Side-chain edits to a minibinder against an actinomycete DUF1579 domain

A site that mixes hydrophobic side chains with charged ones poses a chemical problem: a binder must cover the nonpolar surface while leaving nearby charges either paired or exposed to water. The DUF1579 domain-containing protein from Actinomycetes presented such a site, formed by β-strands and their adjoining loops. All complexes described here were modelled, and the binding outcomes were predicted from those models rather than measured.

Target sequence: MAHNPIALIENKRLDALVGRWRSHGQMMSTDPSDPAIEIAGSDTYEWLTGGFFLLHRVDVRVGDDQVEVVEMIGPYDPATGTYPMRSFDNHGAFVTMQASVADDGVWTFTGDTERATLVIADDRATMSATWERTDDTTTWHPWMTMSFTRLS

Starting binder, a helical design of 70 residues: MPGAVSYVLQLYEVEFLRRRLERSGDPDSDAARSLRRQLDSLYSYMFRKYRYIFAGYTLEEMRELLARRR

Each design was made from, and compared with, the best one so far, called the incumbent. Edited positions always belong to the binder.

Design 1 combined E13S and R69K. E13 had touched target M27 and formed a salt bridge with R133, while R69 had paired with target D65. Predicted affinity was lower, and the start remained the incumbent. S13 hydrogen-bonded to target W143, and K69 found no stable partner. Either lost salt bridge could have contributed.

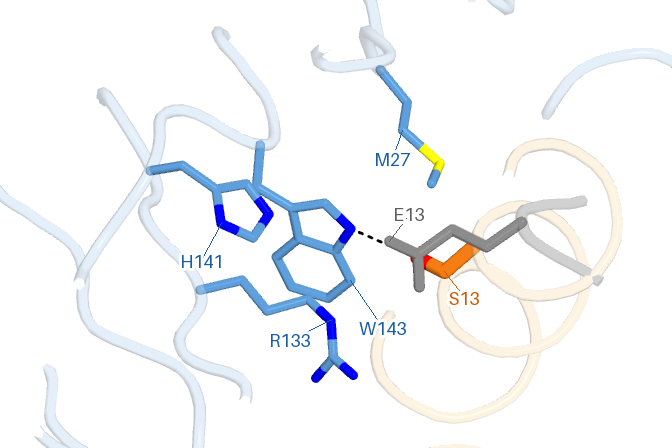
E13S beside target M27, R133 and W143, with the old side chain gray, the new one orange and target residues blue. Only one of the repeated predictions is pictured each time, with dashes for its possible hydrogen bonds; the description keeps to bonds found in a majority of the models.

Design 2 carried V5L and Y52G. V5, in the first helix, had rested against target V62, V67 and M144; Y52, in a loop, had touched target A93 and F94 and hydrogen-bonded to the latter's backbone. The pair came out ahead in the prediction and became the incumbent. L5 reached target I39, V60, V62 and V67, whereas G52 made no lasting contact. Leucine may have filled this aliphatic patch better, although neither edit was tested alone.

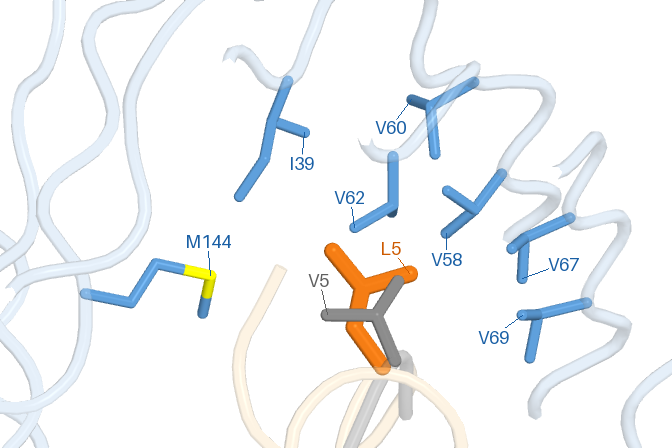
V5L among target I39, V60, V62, V67 and M144.

Design 3 introduced R20F farther along the first helix, where arginine had formed salt bridges with target D31 and D34. It was predicted to bind more weakly and was dropped. F20 still lay against target D31, and binder R23 took up both salt bridges. Even so, a nonpolar ring probably suited this acidic loop less well than a cation.

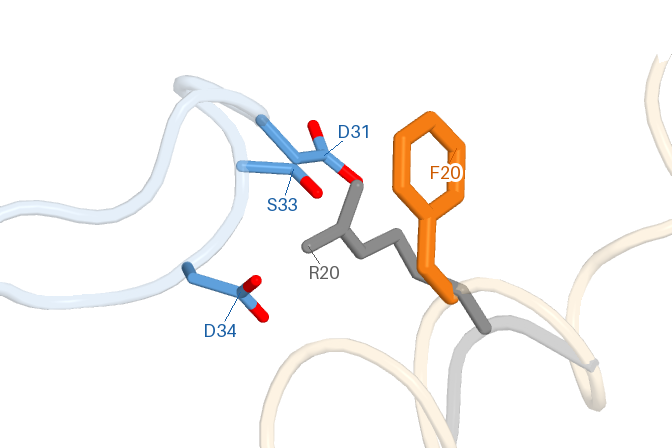
R20F near target D31, S33 and D34.

In design 4, F16A removed a first-helix ring that had contacted target M27, D34, P35 and I37. Predicted affinity was about the same, and the incumbent stayed. A16 only grazed target D34, while binder R19 and R23 gained salt bridges to target D34 and D31, respectively. These may have offset the lost packing, or the ring may have contributed little.

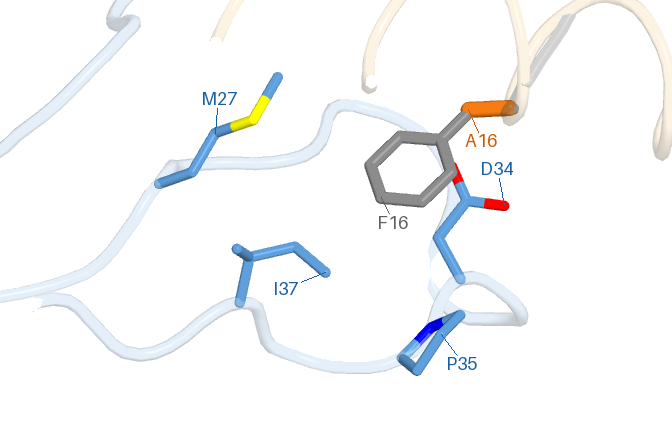
F16A with target M27, D34, P35 and I37.

Design 5 joined V8W and E13R in the first helix. V8 had sat against target V62, V67 and H91; E13 had touched target M27, paired with R133 and hydrogen-bonded to W143. The design fell far behind in the prediction and was discarded. W8 contacted target D65, V67 and H91 and hydrogen-bonded to D89. R13 paired with target D135 but lay near the like charge of R133. Binder L5 lost target V60, V62 and V67, suggesting crowding by the indole, though this design alone could not separate the edits.

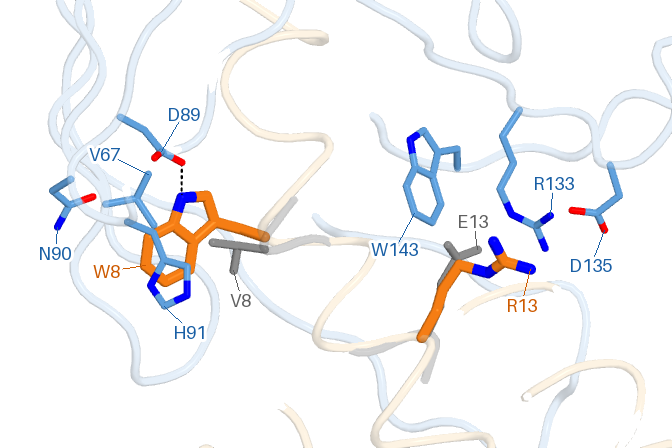
V8W and E13R with target V67, D89, H91, R133 and D135.

Design 6 made F16N, replacing the ring that lay against target M27, D34, P35 and I37 with a small amide. By the model it was about as likely to bind as the incumbent, which was retained. N16 touched only target D34, and binder E13 lost contact with target W143. Together with F16A, this suggested that the ring was dispensable despite its broad contact.

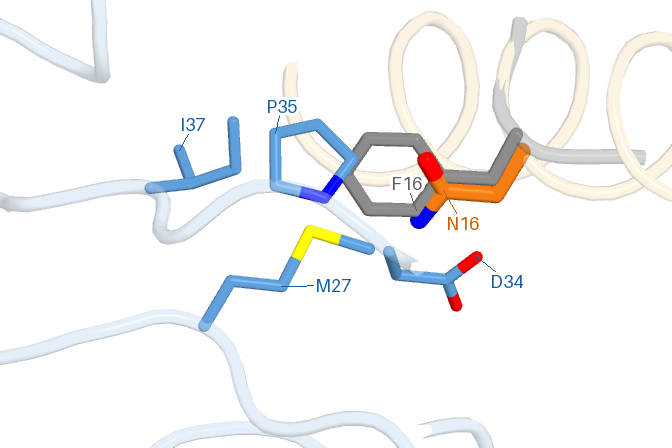
F16N beside target M27, D34, P35 and I37.

Design 7 paired V8N with E13Q. The valine had faced target V62, V67 and H91, and the glutamate had engaged target M27, R133 and W143. Predicted affinity was far lower, and neither edit was kept. The binder could not be placed reliably, so no new contacts could be assigned. A polar amide facing valines, the loss of a charge pair, or both might have been responsible.

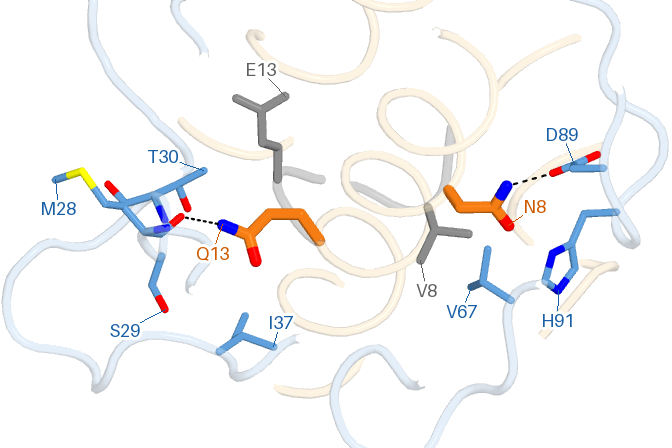
V8N and E13Q, drawn with target M28, S29, T30, I37, V67, D89 and H91.

Design 8 tested L5F, where leucine had met target I39, V60, V62 and V67. It was inferior by the score, and leucine stayed. F5 kept those partners and added target V58 and M144, but binder Y12 lost its hydrogen bond to the backbone of target V62. The larger, rigid ring may have gained contact at the expense of the helix's seating.

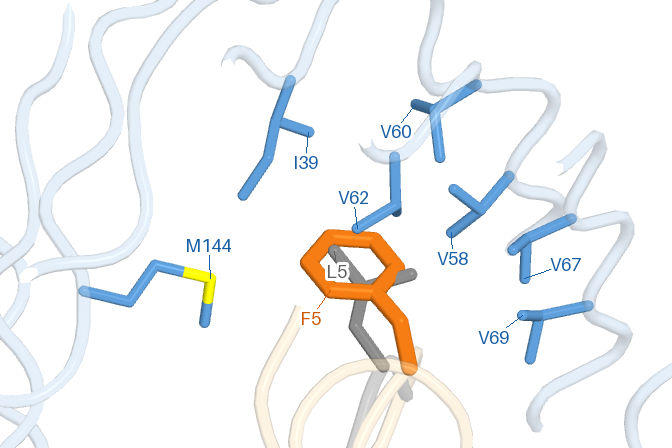
L5F among target I39, V58, V60, V62, V67 and M144.

In design 9, Y50R replaced a loop tyrosine that had leaned on target A93. The model rated it less likely to bind, and it was set aside. R50 merely brushed target A93, F94 and V95, and binder K49 lost its salt bridge with target E114. A flexible cation was probably a poorer cover for this nonpolar strand than an aromatic ring.

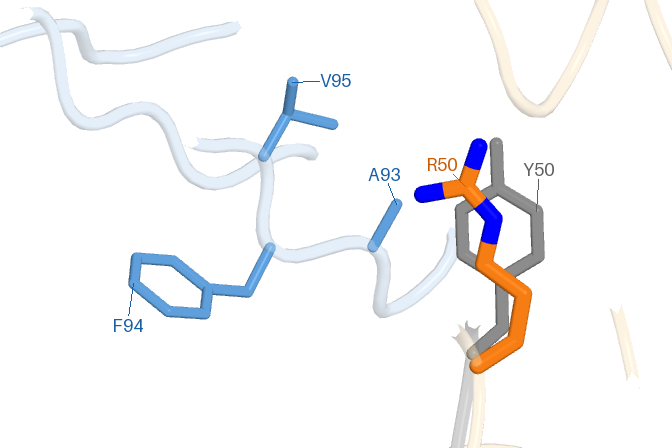
Y50R alongside target A93, F94 and V95.

Design 10 combined L5I with Y45Q. L5 had contacted target I39, V60, V62 and V67; binder Y45, in the second helix, had touched and hydrogen-bonded to target T113. The prediction was essentially level, leaving the incumbent in place. I5 met target I39, V67 and M144, while Q45 stayed against target T113 and hydrogen-bonded to R133 and the T134 backbone. Both edits may have been tolerated, or their effects may have cancelled.

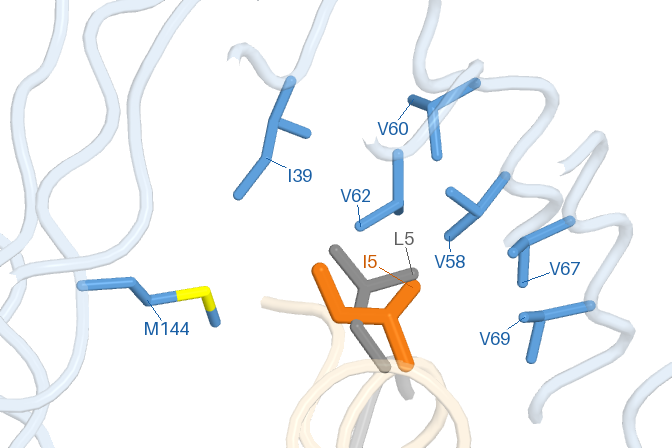
L5I among target I39, V60, V62, V67 and M144.

Design 11 made P2A in the N-terminal loop, where proline had touched target F109, A116 and W131. Predicted affinity hardly moved, and the edit was not adopted. A2 lay against target W131 and M144, and binder S6 lost its hydrogen bond to target E114. One small nonpolar residue apparently substituted adequately for another here.

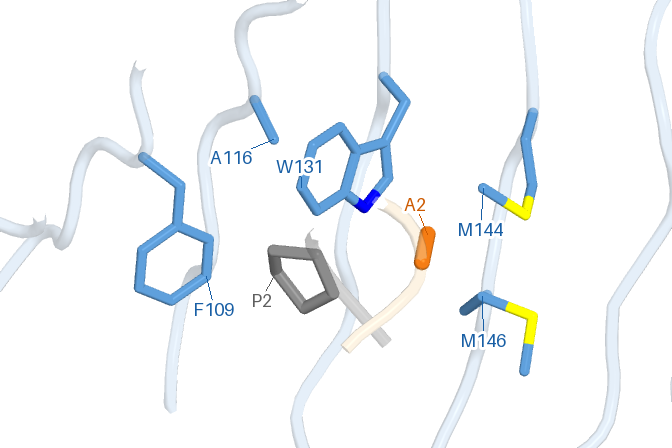
P2A near target F109, A116, W131 and M144.

Design 12 carried Q10N and Y45F. Q10, in the first helix, had rested on target W143, and binder Y45 had hydrogen-bonded to target T113. It was comparable by the score, so the incumbent stood. N10 still touched target W143, and F45 touched target T113 without the hydrogen bond. Neither the longer amide nor the hydroxyl seemed essential.

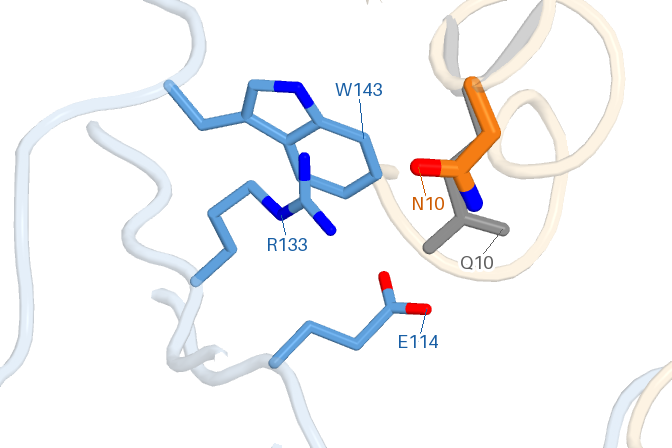
Q10N with target E114, R133 and W143.

Design 13 made E13R alone, reversing the charge of a residue that had paired with target R133 and contacted M27 and W143. It was predicted to bind more tightly and became the incumbent. R13 lay along target R133 and W143 and formed a salt bridge with D135, which together plausibly outweighed repulsion from R133. The N-terminus also rearranged, with binder M1 gaining target M144 and M146. By comparison, V8W was the likely liability in design 5, at least in that combination.

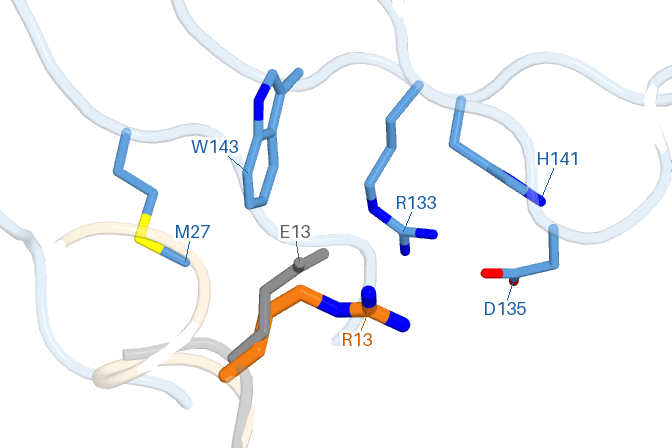
E13R beside target M27, R133, D135 and W143.

Design 14 joined P2M and G3I. In this incumbent, P2 had contacted target H56, V58, V69 and E71, and the backbone of binder G3 had hydrogen-bonded to target S87. By the model the design was far less likely to bind, and it was rejected. The binder shifted, placing M2 against target E71, M85, S87, V95 and M97, and I3 against target I39, V60 and M144. Binder A4 lost its backbone hydrogen bond to target S87. The combined bulk probably did not fit the previous arrangement.

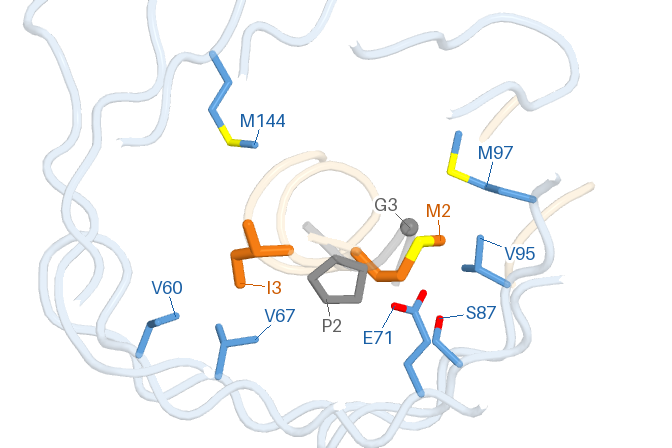
P2M and G3I with target V60, E71, S87, V95, M97 and M144.

In design 15, R13Y replaced the arginine that had paired with target D135 and lain against R133 and W143. It came out behind in the prediction, and arginine was kept. Y13 touched only target R133. Relieving the charge repulsion apparently did not repay the lost salt bridge and tryptophan contact.

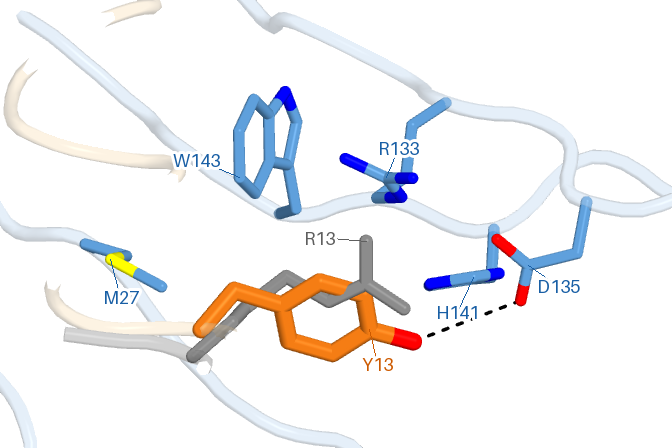
R13Y near target R133, D135 and W143.

Design 16 introduced Y7F at a first-helix tyrosine that had rested on target H91 and A93. Predicted affinity was lower, so tyrosine remained. F7 had the same partners, and the local contacts therefore did not explain the result. The backbones of binder G3 and A4 lost their hydrogen bonds to target S87, hinting at an indirect effect.

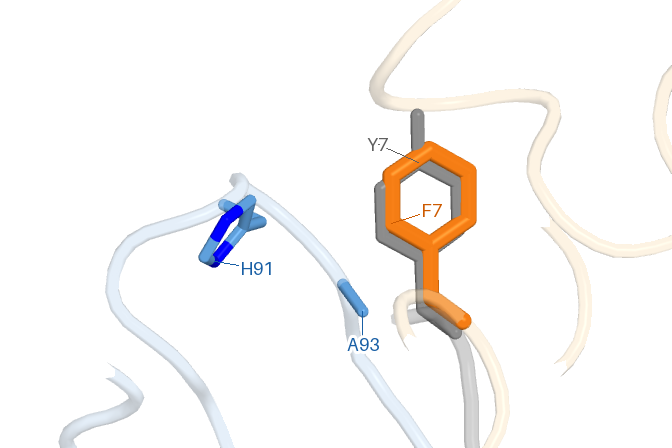
Y7F against target H91 and A93.

Design 17 tested R13M, where arginine had engaged target R133, D135 and W143. It was predicted to bind far more weakly and was not kept. M13 touched target M27 and W143, while binder M1 lost target W131, M144 and M146. As with tyrosine, a neutral side chain could form no salt bridge, and the disturbed N-terminus may have deepened the loss.

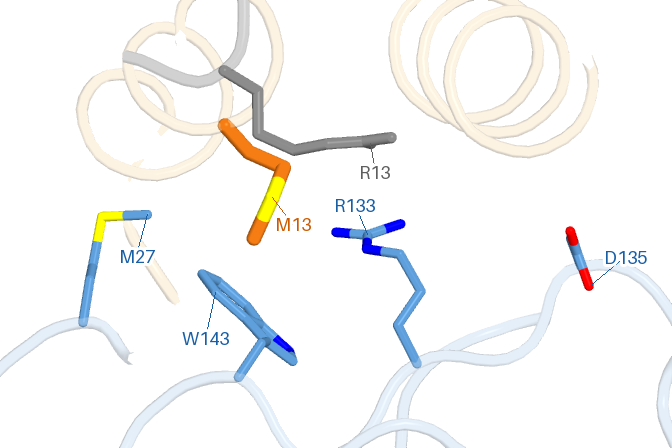
R13M with target M27, R133, D135 and W143.

Design 18 applied P2A to the R13 incumbent, whose proline had touched target H56, V58, V69 and E71. Predicted affinity was higher, and this became the incumbent. A2 kept target V69 and E71. Binder M1 left target W131 and F148 but gained V58 and a backbone hydrogen bond to D43. Alanine may have freed the terminus to settle differently. The same edit had been neutral in design 11, where proline had other neighbours, so its value appeared to depend on context.

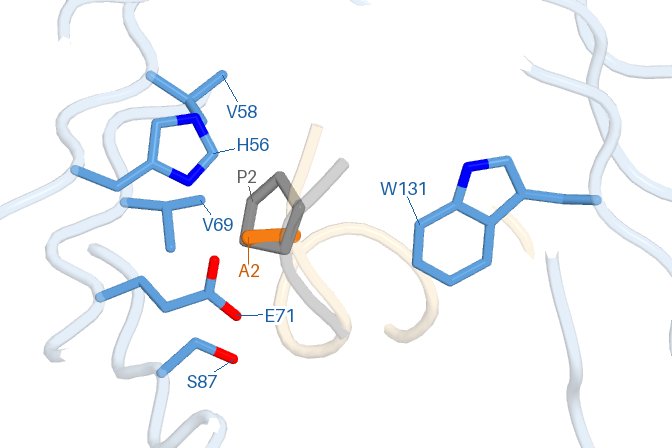
P2A beside target H56, V58, V69 and E71.

Design 19 made M1S. The methionine had lain against target V58, M144 and M146, with its backbone hydrogen-bonded to D43. The design was inferior by the score, and methionine was retained. S1 touched target F109 and W131 and hydrogen-bonded through its backbone to H56 and E71, while binder A4 lost its bond to target S87. Serine was probably too short and polar to replace methionine's hydrophobic packing.

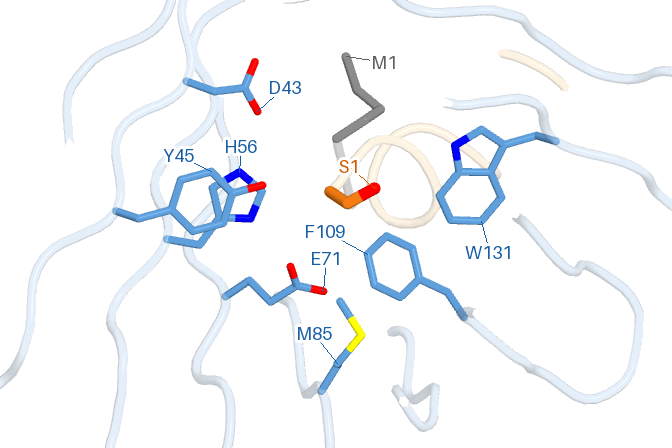
M1S with target D43, H56, E71, F109 and W131.

The overall best was design 18, carrying P2A, V5L, E13R and Y52G. Its predicted affinity was far higher than that of the start, and its interface was modelled with confidence.

Final binder sequence: MAGALSYVLQLYRVEFLRRRLERSGDPDSDAARSLRRQLDSLYSYMFRKYRGIFAGYTLEEMRELLARRR

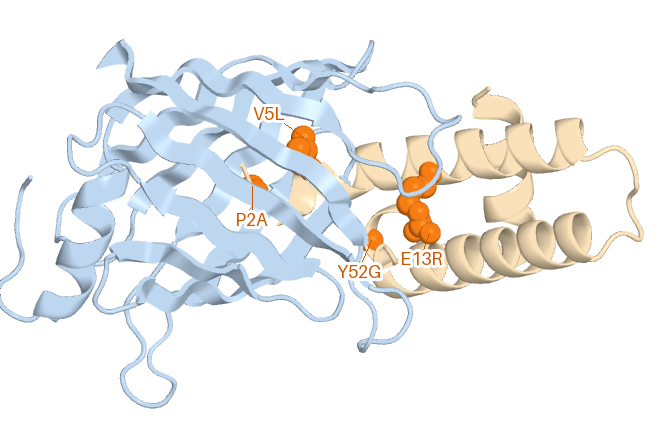
The whole final complex, with the target pale blue, the binder pale orange and side chains that differ from the start as orange spheres.

Taken together, the predictions favored an interface carried by the binder's N-terminus and first helix. They preferred methionine at position 1 against target V58, M144 and M146, small residues at positions 2 and 3, a medium aliphatic side chain at 5, and a compact valine at 8 beside target V62 and V67. Binder A4, S6, L9 and Y12 supplied further packing or hydrogen bonds but were never varied. Tyrosine was favored at positions 7 and 50, over target A93, and arginine at 20, facing target D31 and D34. Arginine was also preferred at 13, against target R133 and W143, although its salt bridge to D135 was absent from the final model and may not have been the whole explanation. Binder positions 10, 16 and 45 appeared tolerant. The predictions argued against an aromatic ring at 5, serine at 1, arginine at 50, and neutral replacements for the arginines at 13 and 20. On the less direct evidence of paired edits, they also disfavored added bulk at positions 2 and 3 and a large or polar side chain at 8.